Nanobody variants against the MPN domain of Daud_1467

The target was the MPN domain of the UPF0758 protein Daud_1467 from Desulforudis audaxviator.

Target sequence: TVRTPEEAAGLVMEEMRYFDREHFWALVLNTKNRVLAVEKVSVGTLNSSSVHPRELFKNAIRRSAAALILVHNHPSGDPAPSPQDIELTQRLFEAGEIVGIKVLDHIIIGDNKFTSLKLEGLF

Starting nanobody, numbered sequentially along the chain: QLQLVESGGGLVQAGGSLRLSCTASGSADNMGWFRQGPGKEREFVASINLGSGRTYYVDSVKGRFTISRDNAKNTLYLQMNSLKSEDTAVYYCAALQLSLTDMTIHWGKGTRVTVSS

In silico complex, binder last:
Amino acid sequence: TVRTPEEAAGLVMEEMRYFDREHFWALVLNTKNRVLAVEKVSVGTLNSSSVHPRELFKNAIRRSAAALILVHNHPSGDPAPSPQDIELTQRLFEAGEIVGIKVLDHIIIGDNKFTSLKLEGLF
Amino acid sequence: QLQLVESGGGLVQAGGSLRLSCTASGSADNMGWFRQGPGKEREFVASINLGSGRTYYVDSVKGRFTISRDNAKNTLYLQMNSLKSEDTAVYYCAALQLSLTDMTIHWGKGTRVTVSS
């Protein structure tokens, strides 16, 4: 199960910290916070055009998701969120509320470091 | 441009009922209701998938509120029963349009609900 930002980051850190481009993944969770799937959503600089919201939520619904945790890496190693990261997260969170799939957090992976946007109060 | 017009708000005594309506000028994937109480941030109340009819509710309103739609009239309803003072808020209709590459949330102007004790 995944109950904390540390646990979410721990699941993906060793793979994502070494990527040379930004990768955006969604951890698909059931009602008991068990990871049902890791959806690999996009590769490349993040913005609302590179994350395909209909496909993200369609795939989550198909997998009977109760919740999502969003994860992406910064190849620089610095997990500080950009304004675009924050805006995308806020929009996906609101859409998730309307769709019935909670976006629990967005974890940014750096070099053995991470930032949780939920813990930072950014959404 | 999708337009949303809410109605049905008003003053009601605790334990009473109100039915809110929201008429949409076009289609959406999901529609729902949010509310903003005095001094609080806007919060999710309920939503419905306009295709499947599946509904979602925040825990505090389960069993008391029922969301429904009339597709022929492009109208969304929120039946609010057993109202409590904590339900006092401006209620906003929302419509979600999803495309492959974007998402847009359209908001109504809101309708005020006041629950007196």
């Amino acid at each position: 199960t995944v109950r904390t930002p540390e646990e979410a980051a721990g699941l993906v850190m060793e793979e994502m910290r070494y990527f040379d481009r930004e990768h955006f993944w969604a951890l698909v969770l059931n009602t008991k916070n068990r990871v049902l799937a890791v959806e690999k959503v996009s590769v490349g600089t993040l913005n609302s055009s590179s994350v395909h919201p209909r496909e993200l939520f369609k795939n989550a619904i198909r997998r009977s998701a109760a919740a999502l945790i969003l994860v992406h890496n910064h190849p620089s190693g610095d997990p500080a969120p950009s304004p675009q990261d924050i805006e995308l997260t806020q929009r996906l969170f609101e859409a998730g509320e309307i769709v019935g799939i909670k976006v629990l957090d967005h974890i940014i992976i750096g070099d053995n470091k991470f930032t949780s946007l939920k813990l930072e109060g950014l959404f | 441009q999708l337009q949303l017009v809410e109605s049905g708000g008003g003053l009601v005594q605790a334990g009473g009922s109100l039915r809110l309506s929201c008429t949409a000028s076009g289609s959406a994937d999901n529609m729902g209701w949010f509310r903003q109480g005095p001094g609080k941030e806007r919060e999710f109340v309920a939503s419905i998938n306009l295709g499947s009819g599946r509904t979602y509710y925040v825990d505090s309103v389960k069993g008391r509120f029922t969301i429904s739609r009339d597709n022929a009239k492009n109208t969304l309803y929120l039946q609010m029963n057993s109202l409590k003072s904590e339900d006092t808020a401006v209620y906003y209709c929302a419509a979600l349009q999803l495309s492959l590459t974007d998402m847009t949330i359209h908001w109504g102007k809101g309708t005020r609900v006041t629950v007196s004790s």

The structures and binding effects below, however plausible, were computed rather than measured.

1. Met103Tyr, placed in the starting nanobody (the first baseline), shifted predicted binding sharply for the worse. The methionine had packed against target Pro53, Arg91 and Leu92, with a backbone hydrogen bond to Arg91. The variant could not be placed reliably on the target, perhaps because a rigid aromatic ring was too large for that pocket.

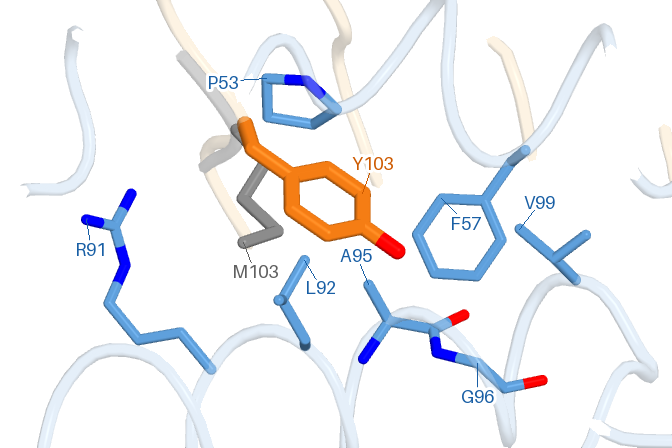
Met103Tyr laid onto the baseline pose near target Pro53, Arg91 and Leu92, with the old side chain gray, the new one orange and target residues blue. Dashes in these pictures mark polar contacts in a single prediction; the text follows the consensus of the predictions, so the two can differ.

2. The Asp102Ile variant was predicted to be a far weaker binder than the baseline. The aspartate had formed a salt bridge with target Arg91, which isoleucine cannot do. No dependable bound structure emerged, suggesting that the charge pair mattered.

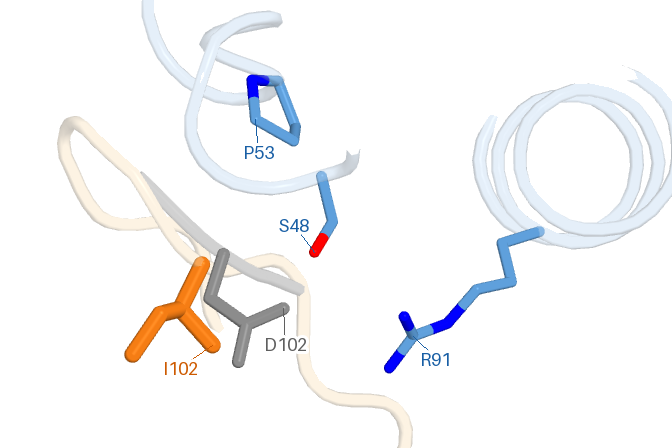
Asp102Ile beside target Ser48, Pro53 and Arg91.

3. Ser47Trp and Met103Lys together sent predicted affinity steeply down. Binder Ser47 had touched target Ile98 and hydrogen-bonded to its backbone, while binder Met103 had occupied the pocket by target Arg91. The new binding mode was uncertain. Tryptophan may have crowded its site, or lysine may have been repelled by the arginine, but this step could not separate the two.

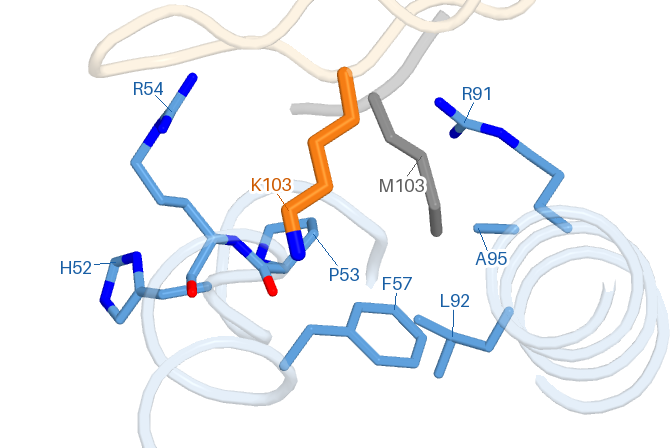
Met103Lys laid onto the baseline pose near target Pro53, Arg54, Arg91 and Leu92.

4. With Leu100Tyr, the modelled binder appeared to hold the target less tightly. Its backbone hydrogen bond to target His52 survived, the tyrosine lay against target Glu55, and binder Asn30 gained contact with target Val99. These contacts did not explain the decline.

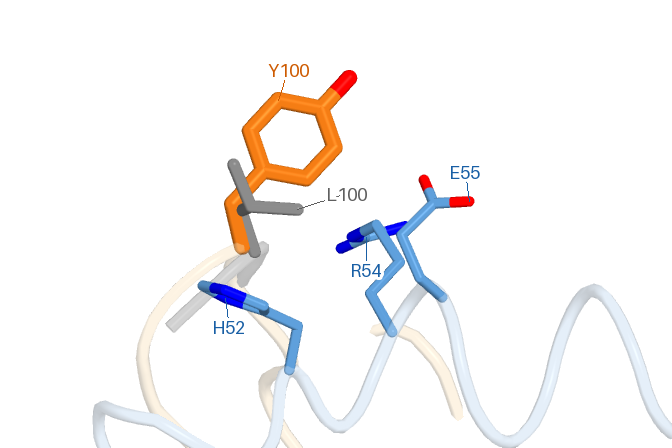
Leu100Tyr with target His52, Arg54 and Glu55.

5. When Asp102Val was introduced, the predicted complex was much weaker and had no well-defined arrangement. Valine is smaller than isoleucine but equally unable to pair with target Arg91, so the lost charge was a likelier cause than size.

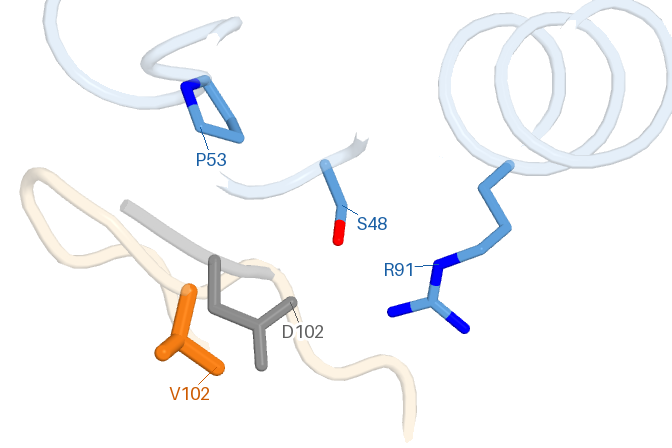
Asp102Val beside target Ser48, Pro53 and Arg91.

6. The expected affinity of the variant combining Asp102Val and Met103Trp sank far below the baseline. Both original residues had engaged target Arg91, and the new contacts could not be trusted. Since Asp102Val had been very damaging alone, the tryptophan's share remained unknown.

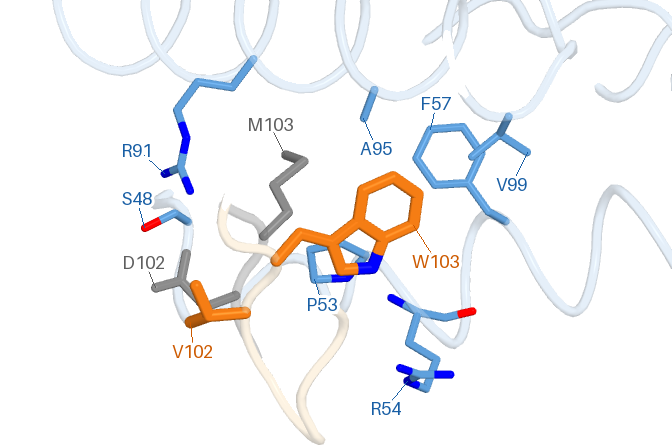
Asp102Val and Met103Trp laid onto the baseline pose near target Pro53, Phe57 and Arg91.

7. Ser47Gly, placed in the baseline, moved predicted binding unfavorably and left the binder's position uncertain. Glycine has no side chain to touch target Ile98 or hydrogen-bond to its backbone, which probably accounted for the loss.

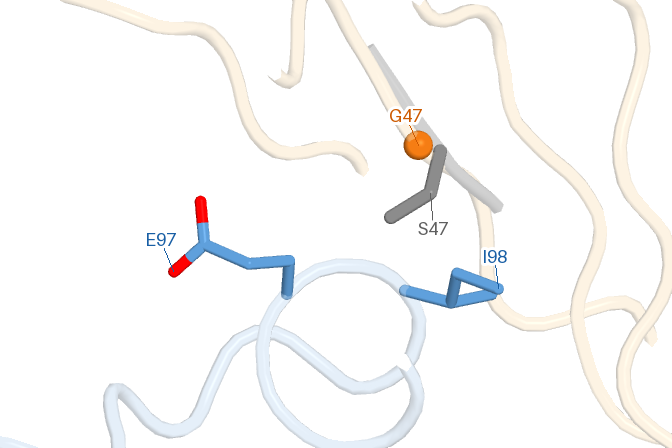
Ser47Gly next to target Glu97 and Ile98.

8. The variant carrying Ser99Tyr and Leu100Asp was computed to be a much weaker binder than the baseline. Binder Ser99 had only grazed target Pro53 and Arg54, and binder Leu100 had bonded to target His52 through its backbone. Without a credible bound structure, this step alone could not assign blame to either substitution.

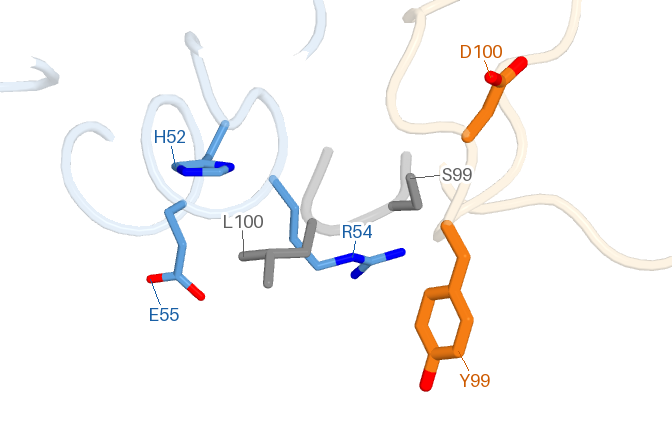
Ser99Tyr and Leu100Asp laid onto the baseline pose near target His52, Arg54 and Glu55.

9. For Leu98Gln, predicted affinity came out about flat. Glutamine still lay against target Arg54, but lost leucine's backbone hydrogen bond to it and the contact with target Pro53. Elsewhere, binder Asp29 lost its salt bridge to target Arg54, and binder Asn30 and Leu100 lost hydrogen bonds to target Ile98 and His52, respectively. In apparent compensation, the backbone of binder Ser99 bonded to target Arg54, and binder Met103 reached target Arg54 and Phe57. The substitution was not kept.

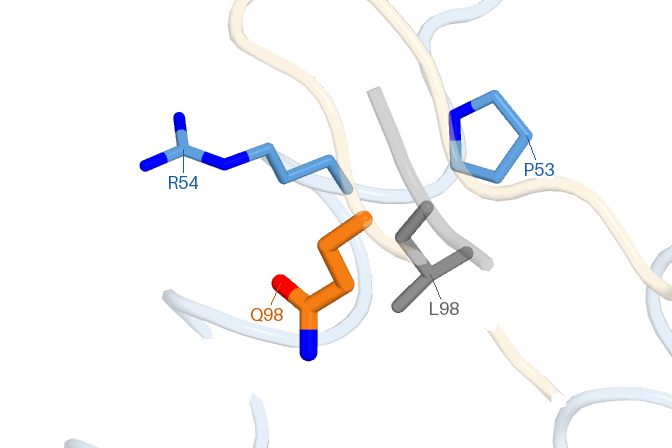
Leu98Gln with target Pro53 and Arg54.

10. With Ser47Leu, the binder was predicted to grip far less tightly, and its placement was unresolved. Leucine's side chain cannot supply serine's hydrogen bond to the backbone of target Ile98. Since both shrinking and enlarging the residue had hurt, the site seemed to need something small and polar.

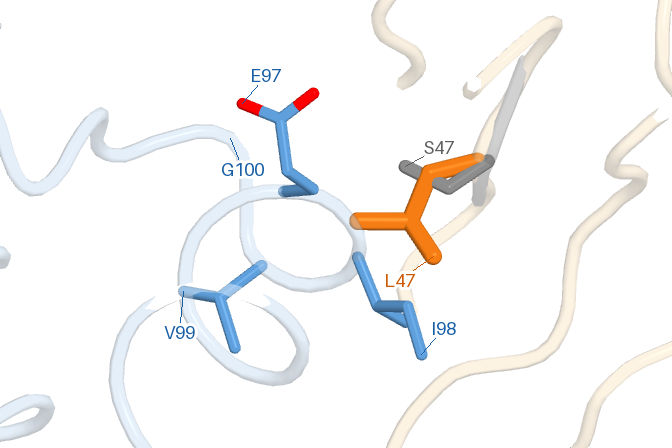
Ser47Leu laid onto the baseline pose near target Glu97, Ile98, Val99 and Gly100.

11. When Leu98Val went in, the modelled complex was far weaker, with no reliable geometry. Leucine had rested on target Pro53 and Arg54. Glutamine's near-neutral result suggested that reach mattered more here than hydrophobicity, and valine is shorter than either and branches next to the backbone.

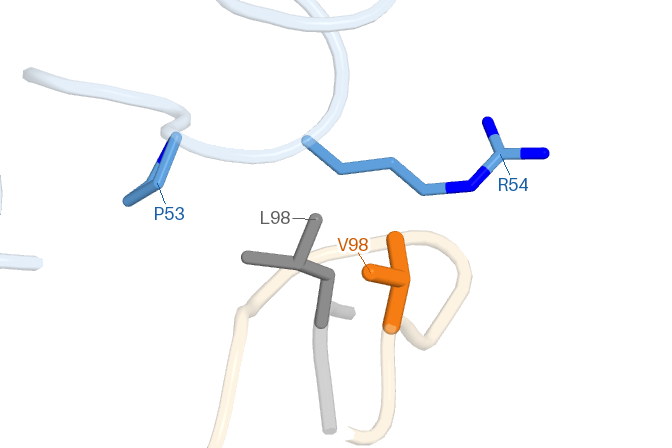
Leu98Val with target Pro53 and Arg54.

12. The Met103Ile variant's predicted affinity rose above that of the starting design, making it the new baseline. Isoleucine kept the packing against target Pro53, Arg91 and Leu92 and the backbone hydrogen bond to Arg91. Binder Leu98 gained contact with target Phe57, while binder Asp29 lost its salt bridge to target Arg54. A compact aliphatic residue may have filled the pocket while giving up less flexibility than methionine.

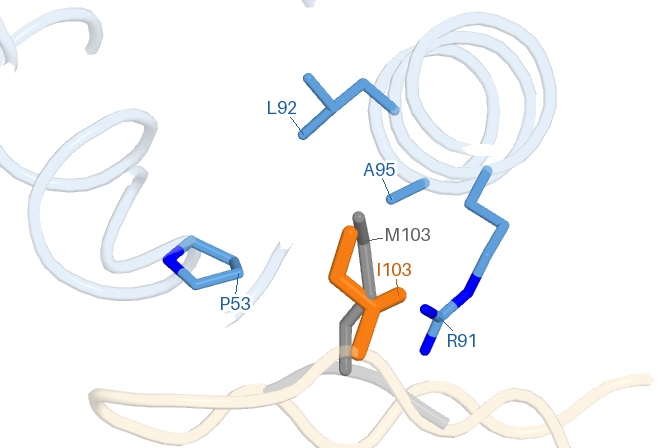
Met103Ile among target Pro53, Arg91, Leu92 and Ala95.

13. Thr101His, placed in this new baseline, left predicted binding about where it was and was not carried forward. Threonine had only brushed target Ser48, Ser49 and Pro53. Histidine did the same and skimmed target His52, apparently too lightly to matter.

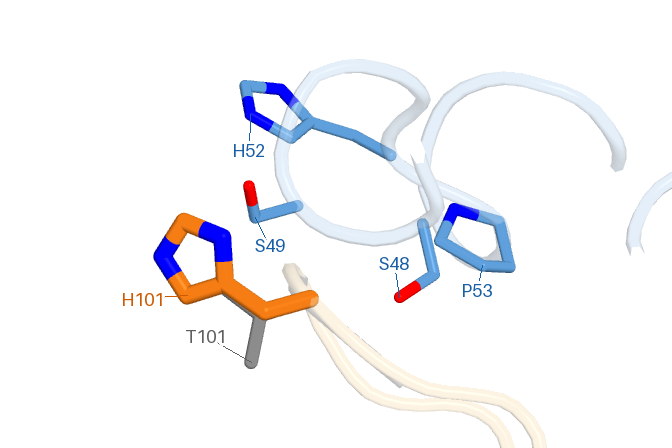
Thr101His near target Ser48, Ser49, His52 and Pro53.

14. The variant with Leu96Arg and Ile103Pro was a far weaker predicted binder than the baseline, and no clear binding mode was found. Binder Leu96 had covered target Ala95 and Ile98, a nonpolar patch poorly suited to arginine. Proline, replacing the isoleucine that had bonded to target Arg91, restricts the backbone and lacks an amide hydrogen. Either change could have been responsible.

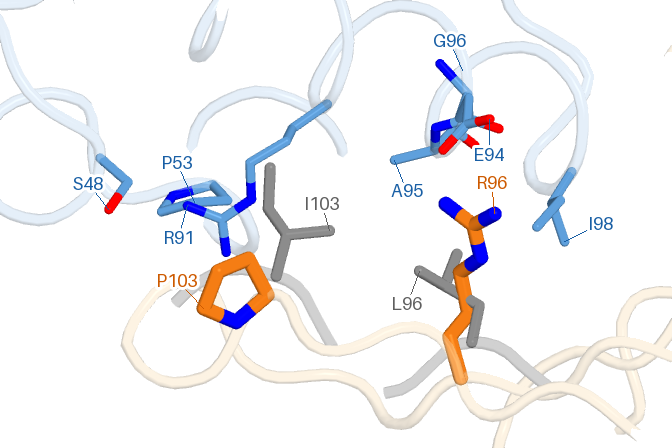
Leu96Arg and Ile103Pro laid onto the baseline pose near target Pro53, Arg91, Ala95 and Ile98.

15. Leu100Asp on its own moved predicted affinity up and joined Met103Ile in the baseline. The leucine had by now been resting against target Glu55. Aspartate preserved the backbone hydrogen bond to target His52 and added a salt bridge with target Arg54. That attraction presumably outweighed the repulsion from nearby Glu55.

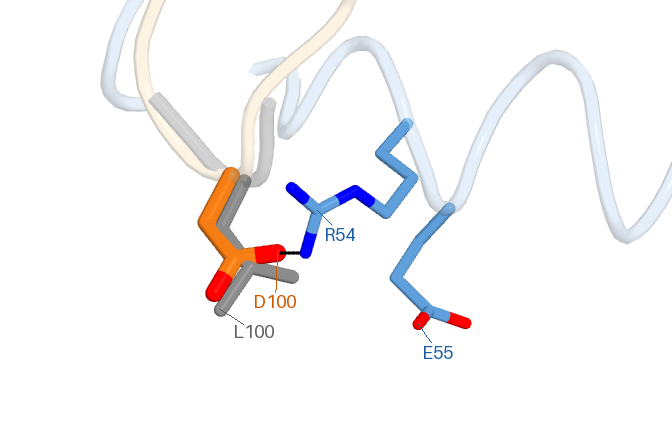
Leu100Asp with target Arg54 and Glu55.

16. With Ser99Tyr, the modelled binder appeared to bind much less tightly, so serine stayed. In this baseline, serine had made a backbone-to-backbone hydrogen bond with target Arg54, whereas tyrosine made only glancing contact with target Pro53 and Arg54. Binder Asp100 lost both its salt bridge to Arg54 and its closeness to target Glu55, and binder Asp29 paired with the arginine instead. The bulky ring probably displaced the loop. Read with step 15, this pointed to the tyrosine as the problem in step 8.

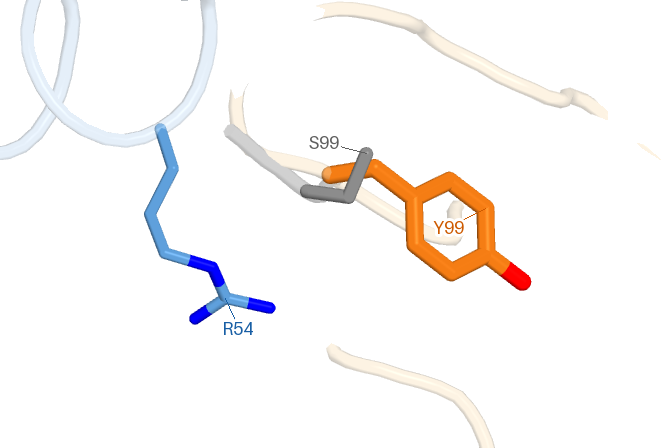
Ser99Tyr beside target Arg54.

17. When Asn30Tyr and Tyr56Ile were introduced together, the predicted complex was tighter, and both were kept. Binder Tyr30 gave up asparagine's hydrogen bond to the backbone of target Ile98 but covered both Ile98 and Val99. Binder Tyr56 had packed against target Val99 and Gly100 and bonded to the Val99 backbone, whereas isoleucine hardly reached them. Binder Asp100 also lost its hydrogen bond to target His52, and binder Ile103 its packing against target Arg91. The new aromatic contact may have outweighed these losses, but neither substitution was tried alone.

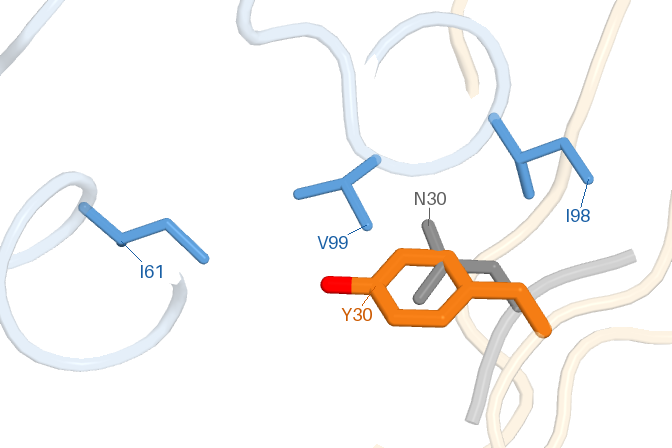
Asn30Tyr with target Ile61, Ile98 and Val99.

The best design of the series carried Asn30Tyr, Tyr56Ile, Leu100Asp and Met103Ile, and was predicted to bind far better than the start.

Final sequence: QLQLVESGGGLVQAGGSLRLSCTASGSADYMGWFRQGPGKEREFVASINLGSGRTIYVDSVKGRFTISRDNAKNTLYLQMNSLKSEDTAVYYCAALQLSDTDITIHWGKGTRVTVSS

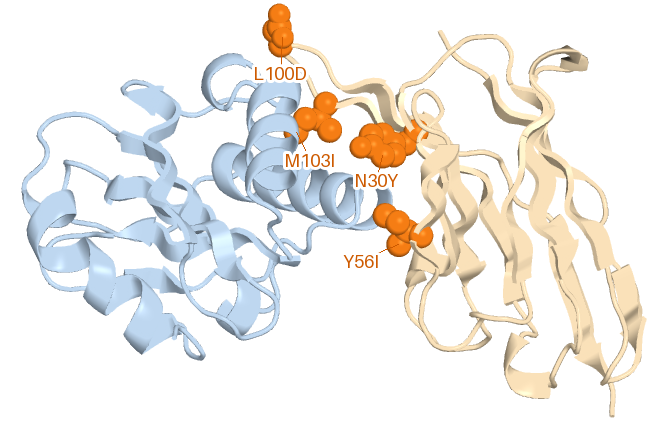
The whole final complex, with the target pale blue, the binder pale orange and side chains that differ from the start shown as orange spheres.

The predictions favored a binder that surrounded target Ile98 with mostly hydrophobic side chains, here Tyr30, Phe34, Leu96 and Ile105, although Tyr30 was supported only in combination with Ile56. A small polar residue, binder Ser47, bonded to the backbone of the same target residue. In the pocket by target Pro53 and Leu92, a compact aliphatic side chain at binder position 103 did best, while binder position 98 seemed to need the reach of leucine or glutamine.

Around this core, the predictions favored complementary charges: binder Asp100 with target Arg54, and binder Asp102 with target Arg91. The backbone of binder residues 98, 99, 101 and 103 added hydrogen bonds to target Arg54, Ser48, Ser49 and Arg91. Binder Arg42 paired with target Glu94 and binder Phe44 lay against target Glu97, though neither was varied.

In the binder, the predictions argued against tyrosine at positions 99, 100 or 103, valine at 98, glycine or leucine at 47, and a hydrophobic replacement for Asp102.